User: How can a small helical binder grip a surface that mixes greasy side chains, charges and exposed backbone? The target is the transcription repressor NadR from Negativicutes, and the binder has 72 residues.

Target: MRTEERRNKVLQSLQNSKEPLTGTQLAAEYGVSRQIIVGDISILRAMGTPIYATPRGYILPEKKQSKGTVIATITCRHDGRDMRRELETIVDEGACVRDVIVEHPVYGEIHGHLMLSSRHDIDVFIEKMEQSKAKPLLDVSSGVHLHTLEVPDTEALNRIVEKLKKLGILAEGGQV

Starting binder: HPSEEEQERRQRLMQAFIEAFEQAKKPDDFLDSLMEIARQFGMGDDDEKMEEFFRQFELFLGMYLRMAAANE

The two are predicted to dock like this:
């Protein structure tokens, strides 16, 4: 079974299961190591599949949000100088920045999980970025990226959108 | 408290992720590269270390995408 075909089958197993599936169960089903399954899950998550690891195994919930919150996707464009300001504007309204989504020239749409909910989370994230000294060679989007936000209510979302528009960070068509 | 040696190891790991991610032509090539990186960093020998390895990869991916999107 090819690696891509196996990953698709793993996704189907999770979609069709009413119960969590362990890495051991998936490994046995597809005749591979648990380590291969862990890798498959990470790739699926990077491709946008919201798989969660629980003590009982992997799940693919139909939705994952706190009760009473709003989920929204925004499109942002800016250079790196505005990154802290963008993220702080969002979390200061009580929102969580769940991810970043970028169009990659090789992989298409790639999802990076962030889960930033506070200025402290942002500080830690930026410090790790600076300490990495990593320098991507690819310019994948000319500053365009999306965020999935979990927001306390619609009023908070509207304040975020207004503030990002005033800062020139929100791209055209930038809320869905 | 991370030492300078531990910080340098983390930097080498992040650089290895970048190189593998940018050199891969499709996801299958990338997974093979990740498994080799895990082995090289001593994290491929048991499931708990491999799970930690992939947690570090997912952190890397979030940082990488923000850096690449920021461009500069």

Expert: It has to bury nonpolar surface without stranding polar groups away from water. All structures and outcomes here are computed, with no binder made or measured. Each candidate carries substitutions in the binder and is compared with the incumbent, the best design so far.

User: What does changing leucine 65 to phenylalanine and alanine 68 to isoleucine do to binding? Leu65 rests on the target's strand residues Val100, Val102, Ile110 and His111, and Ala68 on its Val140.

Expert: It weakens predicted binding, so the start stays. No reliable pose emerges, but either larger side chain could crowd the binder's third helix against the target.

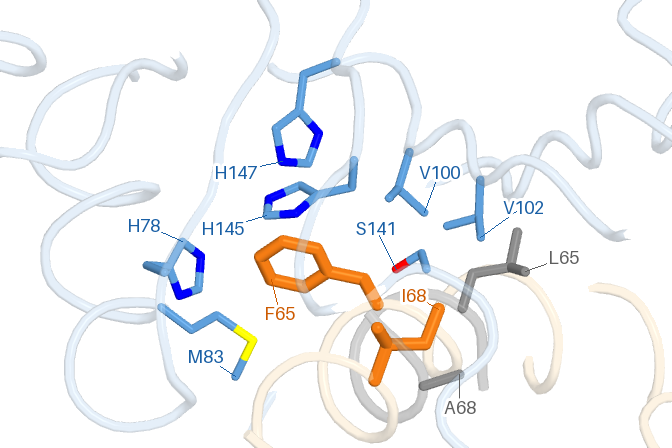
Leucine 65 to phenylalanine and alanine 68 to isoleucine, old side chains gray and new orange, with target residues including Val100, Val102 and His145 in blue. Here and below, any dashes link polar atoms that lie close in one sampled model; only those that persist from model to model count as bonds in the text.

User: How do proline 27 to tryptophan and leucine 34 to phenylalanine change affinity? Both helix 2 residues graze target Ile43, and Pro27 also target Arg7.

Expert: They probably lower it sharply, and both are dropped. The predicted placement is uncertain; perhaps there is too little room for added rings.

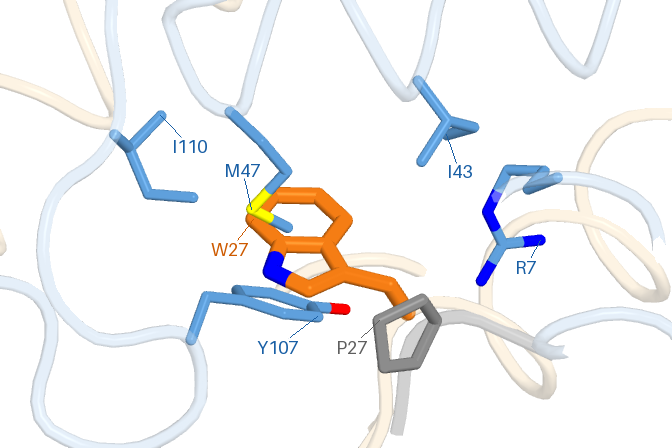
Proline 27 to tryptophan, overlaid on the earlier pose near target Arg7, Ile43 and Met47.

User: Does the candidate with glutamine 11 to leucine and leucine 65 to glutamate enhance binding? Gln11 hydrogen-bonds to the backbone of target Gln131, and Leu65 covers those strands.

Expert: No, predicted binding falls steeply, with no dependable pose. Burying a charge among nonpolar residues is a plausible cost, as is losing the hydrogen bond.

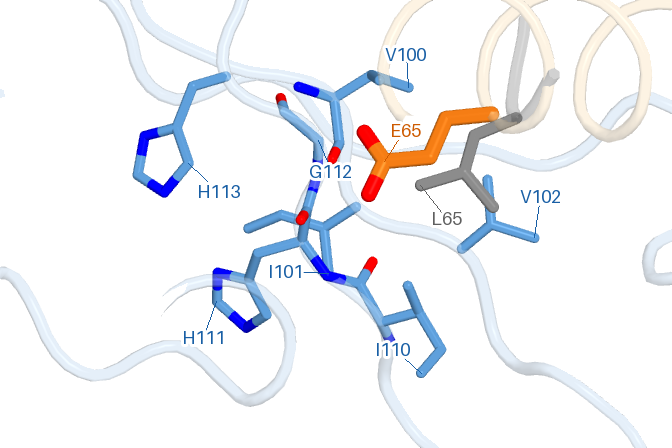
Leucine 65 to glutamate, overlaid on the earlier pose near target Val100, Val102 and Ile110.

User: What does changing phenylalanines 21 and 57 to leucine do? Phe21 lies against target His104 and Tyr107, while Phe57 brushes target Ser42.

Expert: It greatly weakens modelled binding, and the start remains the incumbent. The binder cannot be placed confidently, though leucine may fail to fill the space of either ring.

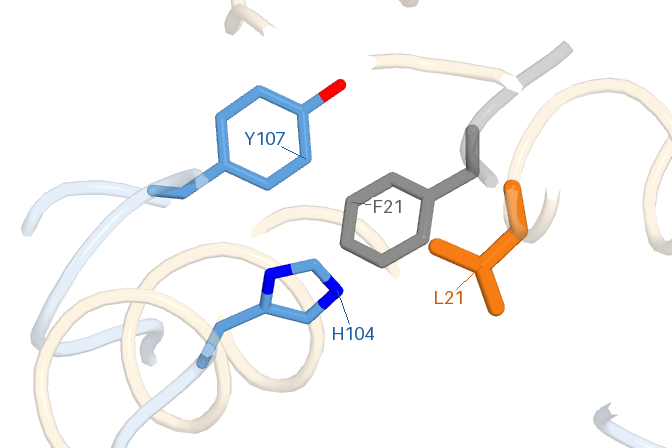
Phenylalanine 21 to leucine, overlaid on the earlier pose beside target His104 and Tyr107.

User: How does lysine 26 to glycine change affinity? This loop residue only skims target Tyr107.

Expert: It is predicted to raise it, making a new incumbent. Gly26 makes little contact, but binder Pro27 now meets target Met47, and binder Leu31 target Ile43. A more flexible loop may let helix 2 settle closer.

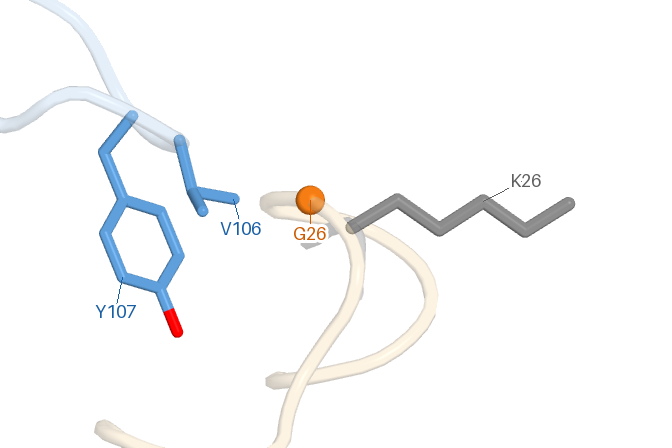
Lysine 26 to glycine beside target Val106 and Tyr107.

User: Do arginine 10 to phenylalanine and phenylalanine 30 to leucine enhance binding? Arg10, in helix 1, has no lasting contact; Phe30, in helix 2, now leans on target Tyr107.

Expert: Yes, in the prediction, and both carry forward. Phe10 lies over target Gln131 and Ser132, while Leu30 touches target Ile43 as well as Tyr107. Added packing at either position could explain the gain.

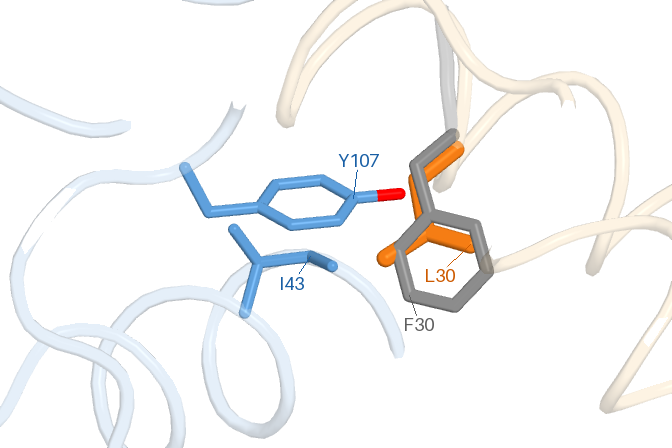
Phenylalanine 30 to leucine with target Ile43 and Tyr107.

User: What does glutamate 72 to glutamine do to binding? This terminal residue sits against target Asp79.

Expert: Nothing notable is predicted, so the incumbent stays. Gln72 makes only glancing contacts, and a loosely held chain end may care little about charge.

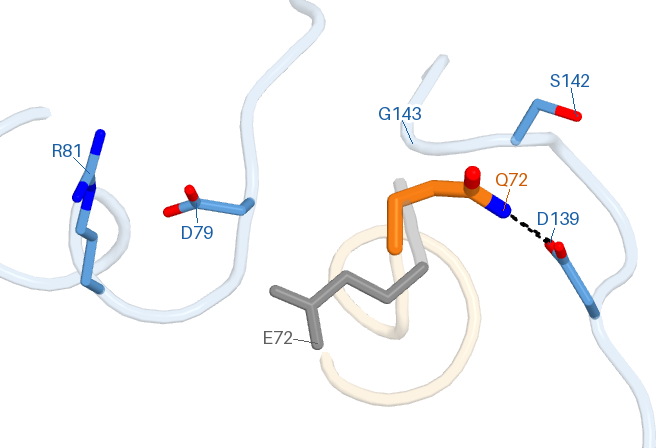
Glutamate 72 to glutamine near target Asp79, Asp139 and Ser142.

User: How do glutamate 22 to threonine and leucine 59 to glutamine change affinity? Glu22 hydrogen-bonds to the target backbone at Leu137 and Leu138; Leu59 touches target Lys128.

Expert: They are expected to leave it about unchanged, and neither is kept. Thr22 loses those bonds, while Gln59 still reaches Lys128. The bonds may be worth little more than bonds to water.

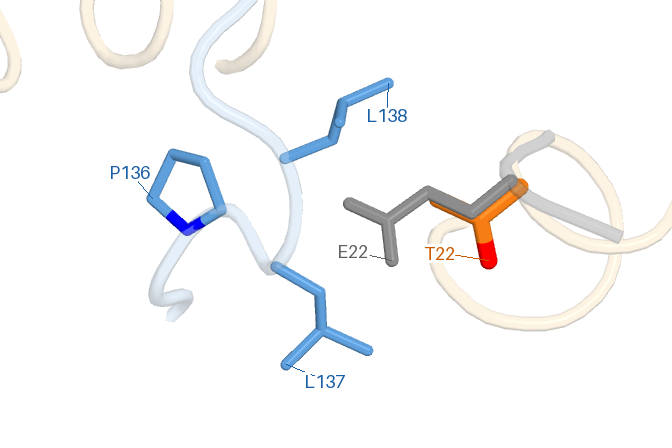
Glutamate 22 to threonine beside target Pro136, Leu137 and Leu138.

User: Does isoleucine 18 to glutamine enhance binding? Ile18, in helix 1, contacts target Ala134.

Expert: No, computed binding is essentially unaltered, so isoleucine stays. Gln18 hydrogen-bonds to the backbone of target Lys135, apparently an even trade for lost contacts.

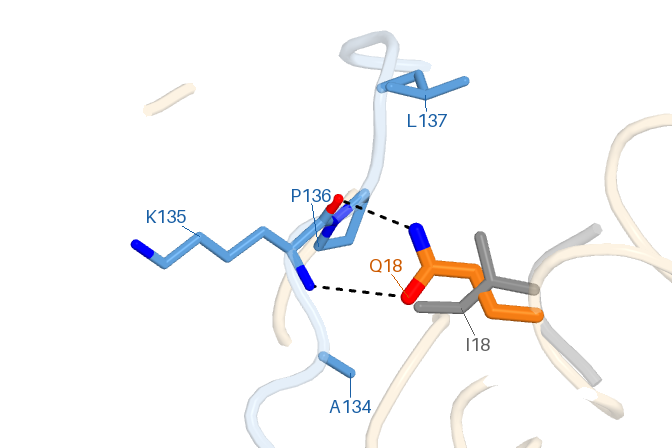
Isoleucine 18 to glutamine near target Ala134 and Lys135.

User: What does glycine 44 to histidine do? This loop glycine's backbone hydrogen-bonds to target Gln35.

Expert: Predicted binding holds steady, and the incumbent stands. His44 keeps the same bond, which presumably needs no particular side chain.

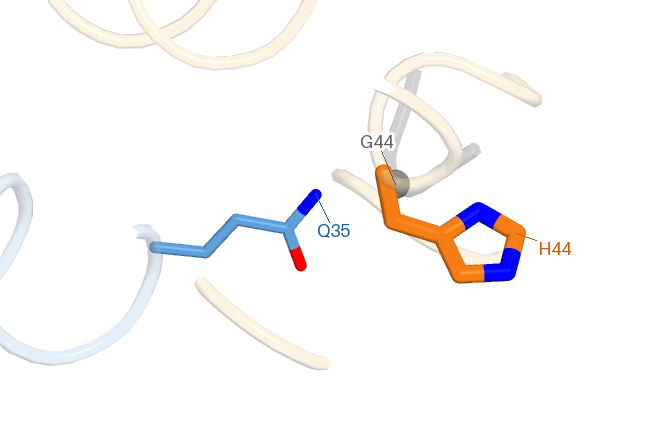
Glycine 44 to histidine beside target Gln35.

User: How do aspartate 46 to glutamine and glutamate 72 to asparagine change affinity? Asp46, in a loop, grazes target Gln35, and Glu72 meets target Asp79.

Expert: Hardly at all in the prediction, and neither is retained. The replacements lightly touch the same partners, suggesting that these charges contribute little.

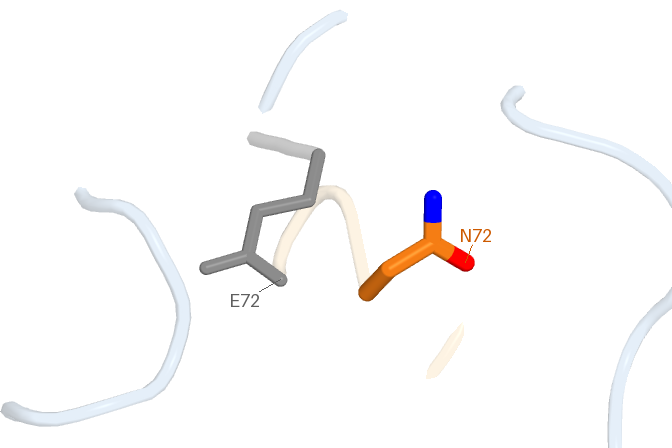
Glutamate 72 to asparagine, with the old binder overlaid on the new pose and no target residue close enough to draw.

User: Do lysine 25 to glutamine and leucine 61 to methionine enhance binding? Lys25 skims target Val106; Leu61, in helix 3, bridges target Ala46 and Ile110.

Expert: No, they reduce predicted binding and are dropped. Gln25 still skims Val106, while Met61 keeps Ile110 but loses Ala46. Branched leucine may fill that gap better, though neither substitution is tried alone.

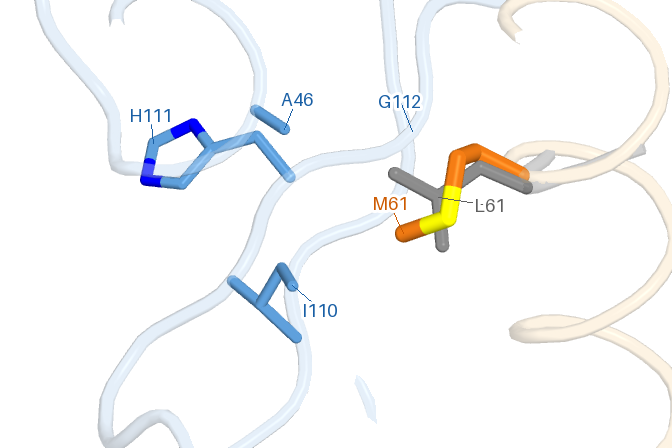
Leucine 61 to methionine with target Ala46 and Ile110.

User: What do arginine 66 to methionine and glutamate 72 to glutamine do? Arg66, in helix 3, lies against target Met83, Val100 and Phe125, hydrogen-bonds to its His78 and His147, and forms a salt bridge with its Glu86. Glu72 touches target Asp79.

Expert: They strengthen predicted binding, and this candidate becomes the incumbent. Met66 gives up the polar bonds, keeps those nonpolar partners and adds target Leu87 and Leu114; Gln72 makes scant contact. Since Gln72 alone changes little, methionine probably deserves the credit. Arginine's bonds may not repay the cost of burying its charge in a largely greasy pocket.

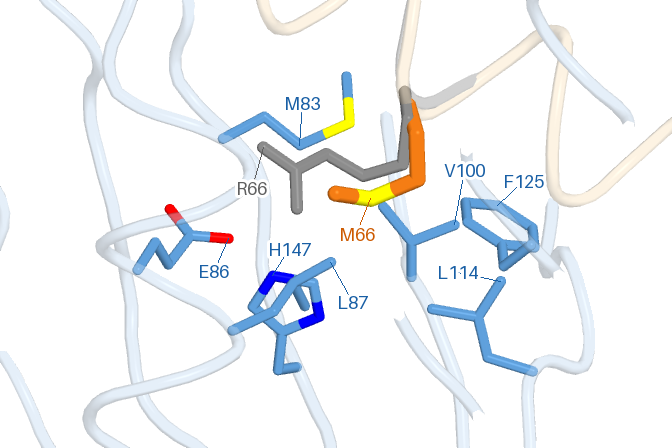
Arginine 66 to methionine among target Met83, Glu86, Leu87, Leu114 and Phe125.

User: How does phenylalanine 21 to proline change affinity? The ring now contacts target His104, Tyr107 and Ile110, and the backbone hydrogen-bonds to Tyr107.

Expert: It is expected to lower it greatly, so Phe21 stays. Pro21 retains only the backbone bond, and binder Phe10 and Gln11 lose contacts too. Proline may distort helix 1 besides removing the ring.

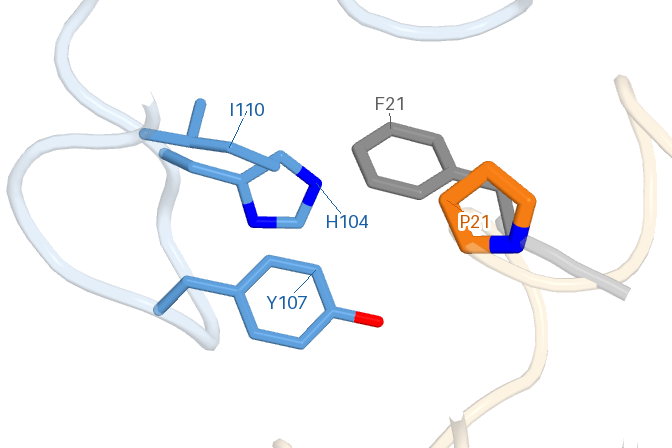
Phenylalanine 21 to proline with target His104, Tyr107 and Ile110.

User: Does phenylalanine 21 to histidine, among those same partners, enhance binding?

Expert: No, it reduces modelled binding, though less than proline does. His21 holds on to target Tyr107 but loses His104 and Ile110. A smaller, more polar ring probably covers this patch less well.

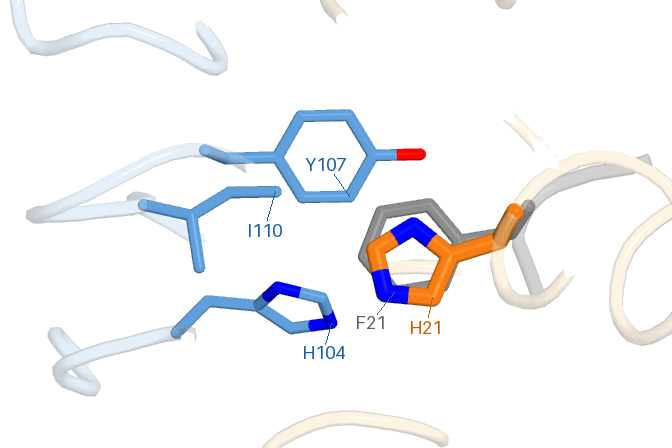
Phenylalanine 21 to histidine with target His104, Tyr107 and Ile110.

User: Which design is best overall?

Expert: The incumbent combining arginine 10 to phenylalanine, lysine 26 to glycine, phenylalanine 30 to leucine, arginine 66 to methionine and glutamate 72 to glutamine. It is predicted to bind far better than the start, with a confidently modelled interface.

Final binder: HPSEEEQERFQRLMQAFIEAFEQAKGPDDLLDSLMEIARQFGMGDDDEKMEEFFRQFELFLGMYLMMAAANQ

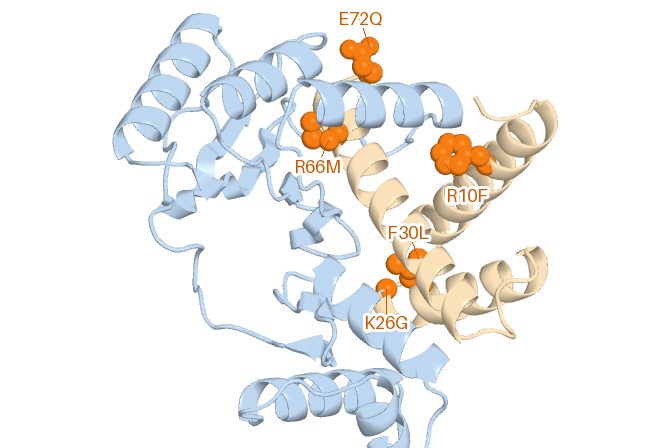
The final complex, target pale blue and binder pale orange, with side chains that differ from the start as orange spheres.

User: What does this target want from a binder?

Expert: The predictions favor well-fitted nonpolar side chains. The clearest cases are binder Phe21 against target His104, Tyr107 and Ile110, and binder Met66 in the pocket around target Met83 and Phe125. They also favor glycine in the loop at binder position 26. Paired substitutions give less certain support to Phe10 with Leu30, and to keeping Leu61 and Leu65 in helix 3.

Binder positions 18, 22, 44, 46, 59 and 72 tolerate the polar replacements tried, without predicted gain. The predictions argue against proline or a smaller, polar ring at 21 and, more tentatively, against charge at 65 or extra bulk at 27, 34, 65 and 68.